# A nanobody against adenosylcobinamide kinase

The starting design was a nanobody that rested mainly on its CDR2 loop, with support from CDR1 and CDR3. Its target was the bifunctional adenosylcobinamide kinase/adenosylcobinamide-phosphate guanylyltransferase of the Terrabacteria group, possibly a single domain of it. All structures and binding effects here were computed and would need confirmation by experiment.

Target sequence: MVLVTGGCASGKRTFARGLGYEDADVADAVLDECRAICHVEKLVACFEGSMEELAGKLADKELVICREMGCGPVPARADDRELREKVGRLNAALAARATCVVRMVCGIPCVIKGQL

Starting nanobody: EVQLLESGGGLVQAGDSLRLSCAASGRTSSIYATGWFRQAPGKEREFVAAIYRSSGRTYYADSVKGRFTISRDNAKNTVYLQMNSLKPEDTAIYYCAANTRITELGPPDEEFYNYWGQGTQVTVSS

In silico complex, binder last:
């Protein structure tokens, strides 16, 4: 499993296309039969288990795209802070399982674990 | 930084099969996609087939669909073009090409590729 992380508009979807994953290959926040999945941070609010359990369900994907939420201002609402913390834990759990982790920074892919 | 070497070309009869290989060396882990192009005498170079290294997604020119199959062996850094049911119209120099950069262009576009091999001759006699 390859994990692609980064902030909003960091170029994650463009990078996935550069690996040969077209839009039809990528499920949008839905656990289905697609080879790849994006917006997995959106599953966090609805998921009733631990972030480790969610990462386990995602481990069979070839490519997982998850937003980084830890780089912005601290949210005023407690629910929003909890979501940000859970997404951070999801990313950590995904990264631990991944054979390759790519962080997108200003459209530049930075391999931070493994190799593509 | 990436070098590409084509092999497997030759002279064959119409209806025969031939397998081309493209061996990559240098910074091969930077390759996102590998393609084959061909140029017949007096014609413009044209797209034949391409494959992405990670996803394995393939692309084919309409003129070769169903006859040609592109494949990859990532452990050997080699891409293959299996050419079946060859026609005299398939006579050309076949070039291997590689893309190592993220771009808005796609595999059929020559400008998508930033490294090129020297080519291998395929001649199909009638």
């Amino acid at each position: 499993m390859v994990l692609v992380t980064g902030g909003c508009a960091s170029g994650k979807r463009t990078f996935a296309r550069g690996l040969g994953y077209e839009d039809a290959d990528v499920a949008d926040a839905v656990l289905d039969e697609c080879r790849a999945i994006c917006h997995v941070e959106k599953l966090v609010a609805c998921f009733e288990g631990s972030m480790e359990e969610l990462a386990g369900k995602l481990a069979d994907k070839e490519l997982v795209i998850c937003r980084e939420m830890g780089c912005g201002p601290v949210p005023a609402r407690a629910d929003d802070r909890e979501l940000r913390e859970k997404v951070g834990r999801l990313n950590a759990a995904l990264a631990a399982r991944a054979t390759c982790v790519v962080r997108m920074v200003c459209g530049i892919p930075c391999v931070i674990k493994g190799q593509l | 930084e990436v070098q590409l070497l084509e092999s497997g070309g030759g002279l064959v009869q119409a209806g025969d099969s031939l397998r081309l290989s493209c061996a990559a060396s240098g910074r091969t882990s930077s390759i996102y996609a590998t393609g084959w192009f061909r140029q017949a005498p007096g014609k413009e170079r044209e797209f034949v087939a391409a494959i992405y290294r990670s996803s394995g997604r393939t692309y084919y020119a309409d003129s070769v669909k169903g006859r040609f199959t592109i494949s990859r062996d990532n452990a050997k850094n080699t891409v293959y073009l299996q050419m079946n049911s060859l026609k005299p119209e398939d006579t050309a120099i076949y070039y291997c090409a590689a893309n190592t950069r993220i771009t808005e262009l796609g595999p059929p576009d020559e400008e998508f590729y930033n490294y090129w091999g020297q080519g291998t001759q395929v001649t199909v006699s009638s």

Residues are numbered sequentially along each chain, without an antibody numbering scheme.

The nanobody's Tyr32, Tyr52, Ser54 and Ile102 covered a helical patch formed by the target's Phe15, Gly18 and Leu19. Beside it, the binder's Ser55, Arg57 and Tyr59 made polar contacts along the target loop from Gly20 to Glu22, while Arg53 hydrogen-bonded to the backbone of target Leu116.

Each candidate was made from, and compared with, the best design so far, called the reference. The starting design was the first reference.

## 1. Y52L

With Y52L in CDR2, the candidate was expected to be a much weaker binder. Tyr52 had lain against the target's Gly18, Leu19 and Gly20, whereas the leucine variant had no reliable pose. Glycines leave the backbone exposed, and a flat ring probably covered that surface better than a branched side chain could.

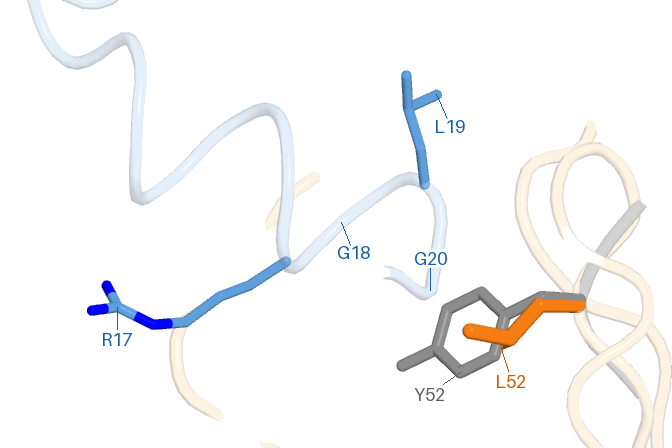
Y52L beside target Gly18, Leu19 and Gly20, with the old side chain in gray, the new one in orange and target residues in blue. The close-ups each come from a single predicted structure, whose polar contacts are dashed; some don't hold up in repeat predictions, and the text doesn't count them.

## 2. Y32V

The CDR1 mutation Y32V was far inferior by the score. Tyr32 had packed against the target's Phe15 and Leu19, and without it the complex could not be modelled with confidence. Valine is hydrophobic, but it may have been too short to reach both residues.

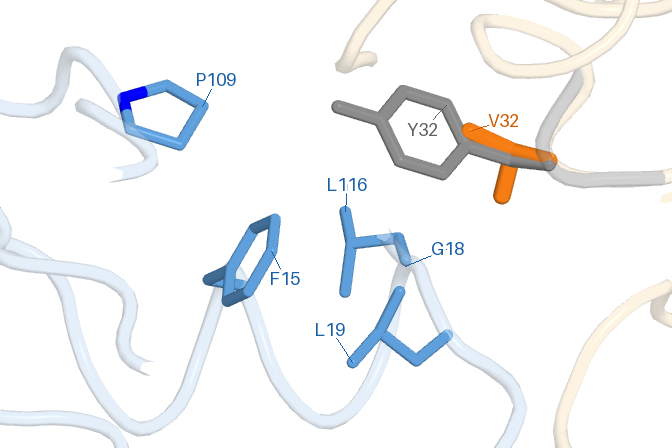
Y32V near target Phe15 and Leu19.

## 3. S55R

S55R sharply weakened predicted binding. Ser55 had hydrogen-bonded to the backbone of target Leu19 and Gly20 and nestled against Gly20 and Tyr21. Its own backbone had bonded to that of Leu19 and to target Arg35. The arginine variant found no dependable placement, plausibly because a long side chain could not fit this close network.

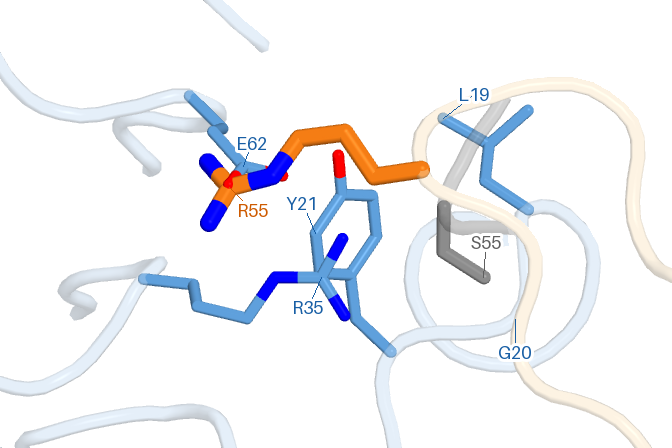
S55R with target Leu19, Gly20, Tyr21 and Arg35.

## 4. Y52T+S54T+S55D

The combination Y52T+S54T+S55D was expected to bind far more weakly, and its pose was uncertain. It removed the ring over target Gly18 to Gly20, added a methyl group beside Leu19 and replaced the hydrogen-bonding Ser55 with a carboxylate. Their separate effects could not be distinguished.

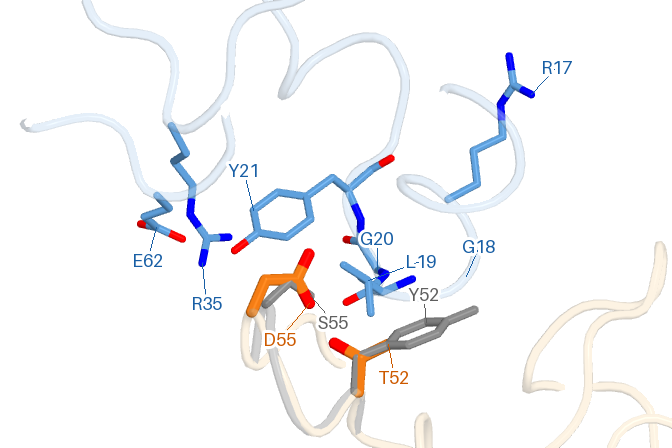
Y52T and S55D near target Gly18 to Tyr21 and Arg35.

## 5. R57Y

By the score, R57Y fell far below the reference. Arg57 had formed salt bridges with the target's Glu22 and Asp25 and a hydrogen bond to the Gly20 backbone, although it lay near the like-charged Arg35. No convincing complex emerged with tyrosine, whose rigid ring may have been unable to present a polar group to these partners.

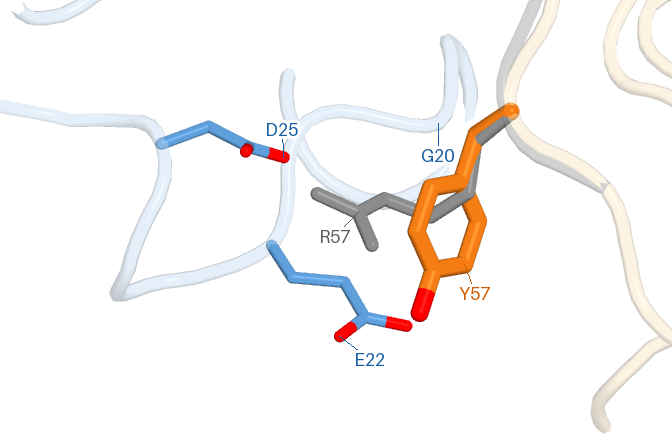
R57Y with target Gly20, Glu22 and Asp25.

## 6. S55E

A much weaker binder was expected from S55E. Glutamate might in principle pair with target Arg35, but it lacks the hydroxyl with which serine can donate a bond to the target backbone, and the pose became unreliable. Since both charges had fared poorly here, size and hydrogen-bond geometry seemed the likelier constraints.

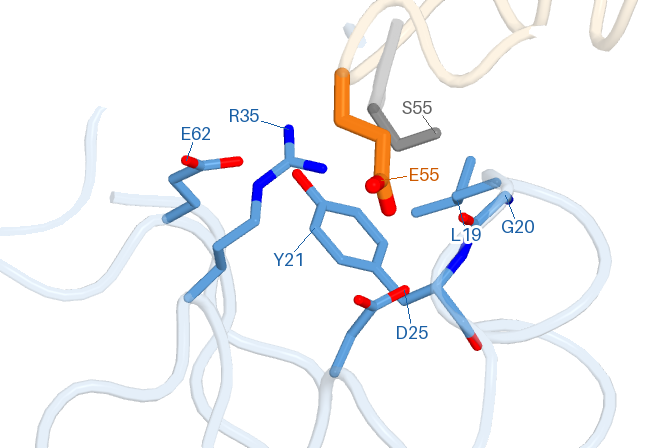
S55E near target Leu19, Gly20, Tyr21 and Arg35.

## 7. Y52F

Y52F proved greatly inferior by the score and gave no trustworthy pose. Phenylalanine retained the ring that had covered target Gly18 to Gly20, so aromatic character alone was apparently insufficient. The lost hydroxyl had no identified hydrogen bond to the target, and the contacts did not explain the result.

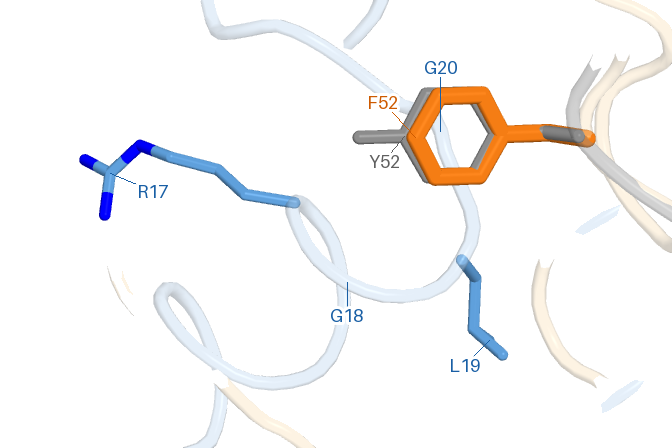
Y52F beside target Gly18, Leu19 and Gly20.

## 8. Y32R

The Y32R candidate was predicted to bind much more weakly and could not be placed with confidence. Arginine offered the reach that valine lacked, but substituted a flexible, charged chain for the ring on target Phe15 and Leu19. Together, the two mutations suggested a need for a broad, largely nonpolar surface.

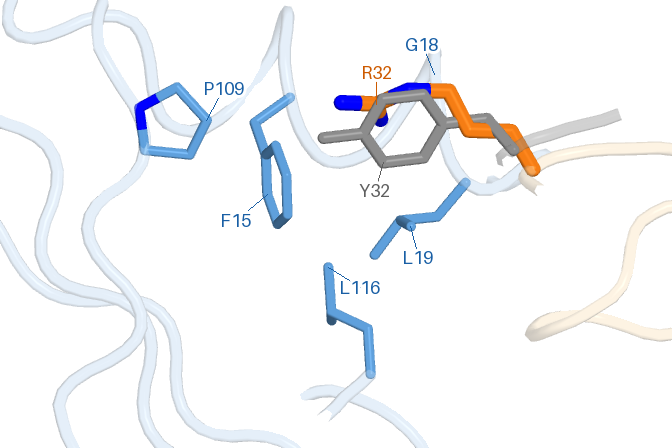
Y32R near target Phe15 and Leu19.

## 9. R57Q

R57Q also came out far inferior by the score, with an unresolved binding position. Glutamine gave up the salt bridges to target Glu22 and Asp25. Its amide could still form hydrogen bonds, but perhaps did not sit at a suitable distance to replace them.

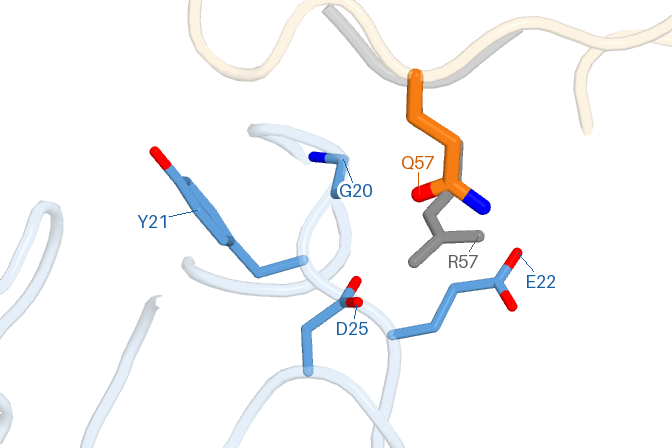
R57Q with target Gly20, Glu22 and Asp25.

## 10. E104P

Predicted binding dropped steeply with E104P in CDR3. Glu104 had only grazed the target's Thr14, so that contact hardly accounted for the loss of a credible pose. Proline restricts the backbone and removes an amide hydrogen, which may have distorted the loop carrying Ile102.

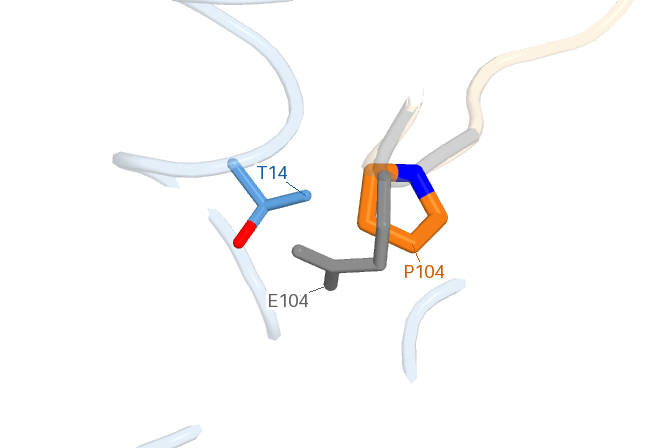
E104P near target Thr14.

## 11. S54Y+R101V+I102L

The candidate bearing S54Y+R101V+I102L was expected to be a stronger binder and became the reference. Whereas Ser54 had touched only target Leu19, Tyr54 also reached Val2 and Tyr21. In CDR3, Leu102 kept the contact that isoleucine had made with target Phe15 and exchanged Gly18 for Pro109. Neither arginine nor valine at position 101 contacted the target consistently.

Elsewhere, the binder's Arg57 lost its bond to the Gly20 backbone but no longer lay close to Arg35. Better hydrophobic packing may have contributed to the gain, though no single mutation could be credited.

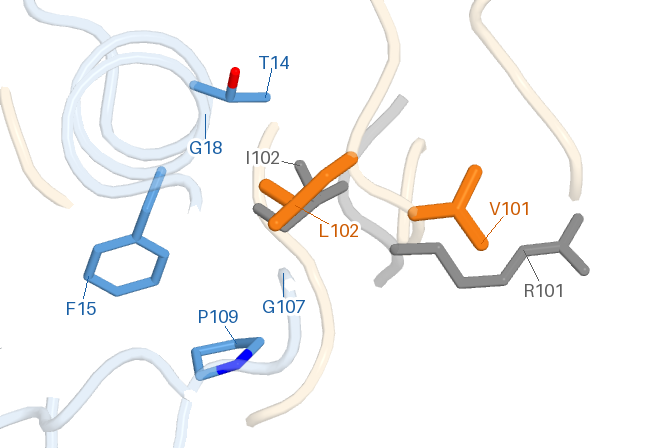
I102L and R101V with target Phe15, Gly18 and Pro109.

## 12. Y54T

Y54T was superior by the score and was carried forward in the new reference. Threonine kept the contact with target Leu19 while giving up those with Val2 and Tyr21, so the tyrosine's wider reach had been dispensable. A compact side chain may have let CDR2 settle more comfortably, although the contacts alone did not account for the gain.

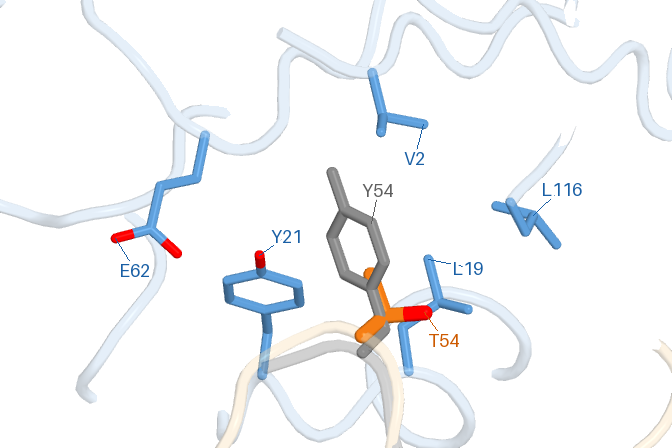
Y54T near target Val2, Leu19 and Tyr21.

## 13. Y52L

Made on the updated reference, Y52L was again expected to be a far weaker binder. Tyr52 had still covered target Gly18 to Gly20, and leucine again left the pose in doubt. The mutations gained elsewhere had apparently not relaxed the preference for tyrosine.

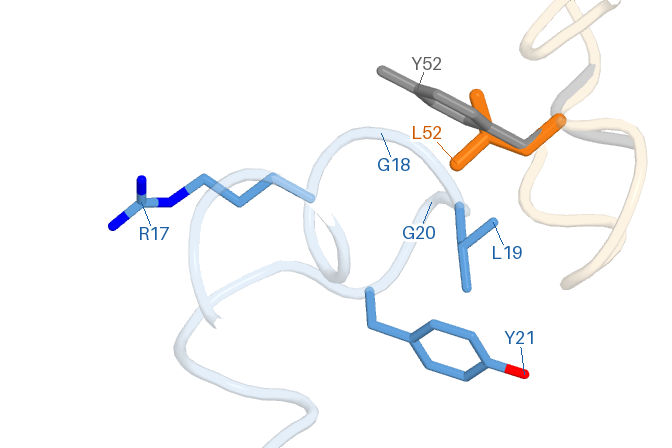
Y52L beside target Gly18 to Tyr21.

## 14. Y32N+R53N+L102I

Y32N+R53N+L102I was inferior by a wide margin in the score, and no reliable complex was obtained. The mutations removed a ring that by now touched target Phe15, Gly18 and Leu19, shortened the residue bonded to the Leu116 backbone, and restored isoleucine beside Phe15. The earlier results made the loss of Tyr32 a likely cause, but this candidate did not isolate it.

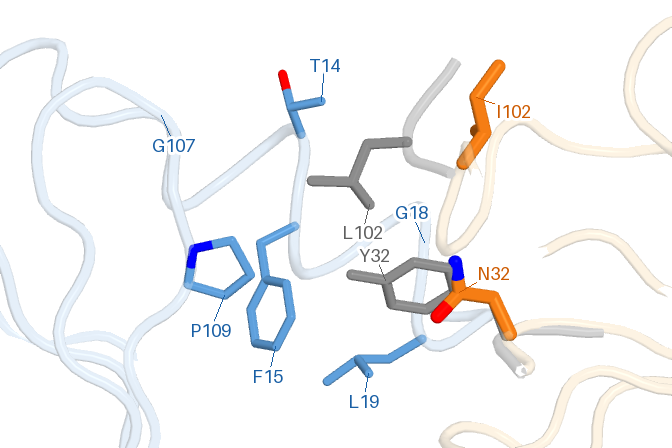
Y32N and L102I near target Phe15, Gly18 and Leu19.

## 15. Y32A+S55T+R57K

Much weaker binding was predicted for Y32A+S55T+R57K, which had no well-defined pose. Threonine preserved a hydroxyl beside the target's Leu19 and Gly20, and lysine preserved a positive charge for Glu22 and Asp25. Because alanine simultaneously removed the ring on the helical patch, neither conservative mutation could be judged alone.

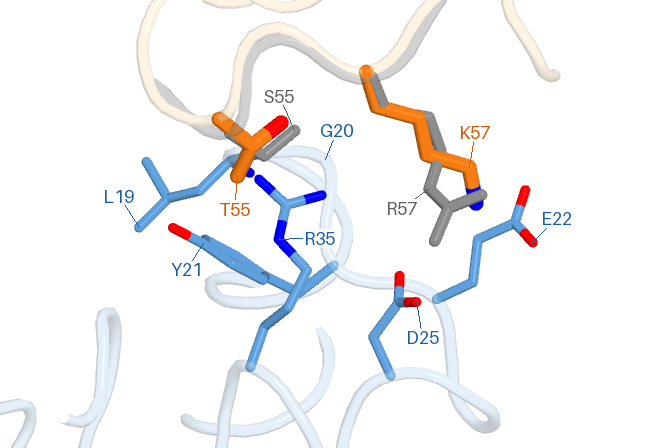
S55T and R57K with target Leu19, Gly20, Glu22 and Asp25.

## 16. R57N

With R57N, the nanobody was expected to be a stronger binder, and this candidate became the reference. Arg57 had formed salt bridges with target Glu22 and Asp25 but was once more close to Arg35. Asn57 instead hydrogen-bonded to Asp25, Arg35 and the Gly20 backbone.

An amide can both donate and accept hydrogen bonds, which suits a site containing both charges. Neutrality alone seemed insufficient, given the results for tyrosine and glutamine. Asparagine's shorter reach probably mattered, although those two had been tried on the starting design.

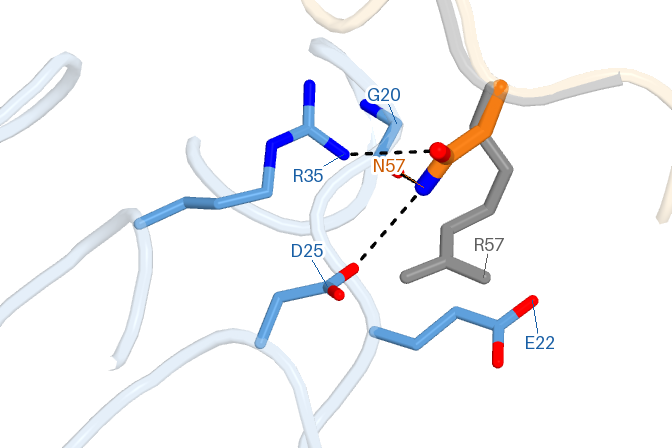
R57N with target Gly20, Asp25 and Arg35.

## The resulting design

Candidate 16 was the best overall. It differed from the start by S54T+R57N+R101V+I102L, had a confidently modelled interface and was expected to be a much stronger binder.

Final nanobody: EVQLLESGGGLVQAGDSLRLSCAASGRTSSIYATGWFRQAPGKEREFVAAIYRTSGNTYYADSVKGRFTISRDNAKNTVYLQMNSLKPEDTAIYYCAANTVLTELGPPDEEFYNYWGQGTQVTVSS

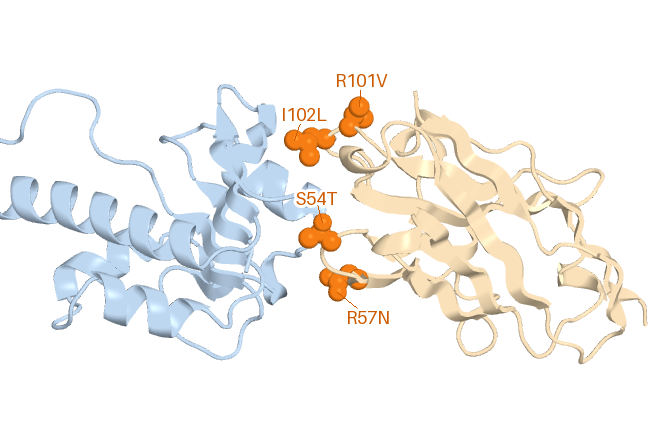
The whole final complex, with the target in pale blue, the binder in pale orange and side chains that differ from the start as orange spheres.

## What the target wants from a binder

On the helical patch, the predictions favored two binder tyrosines: Tyr32 over target Phe15, Gly18 and Leu19, and Tyr52 over Gly18 to Gly20. Compact Thr54 suited the spot beside Leu19. Leu102 supplied hydrophobic contact with Phe15, although its benefit was never separated from that of Val101.

Along the adjoining target loop, they favored small polar side chains: Ser55 against the Leu19 and Gly20 backbone, and Asn57 linking Gly20, Asp25 and Arg35. The binder's Arg53 and Tyr59 retained their bonds to target Leu116 and Glu22, but neither was tested alone.

The predictions argued against replacing Tyr32 or Tyr52, even with phenylalanine at 52, and against long charged residues at 55, tyrosine or glutamine at 57, and proline at 104. Overall, they favored close fit and well-placed hydrogen bonds over added bulk or charge.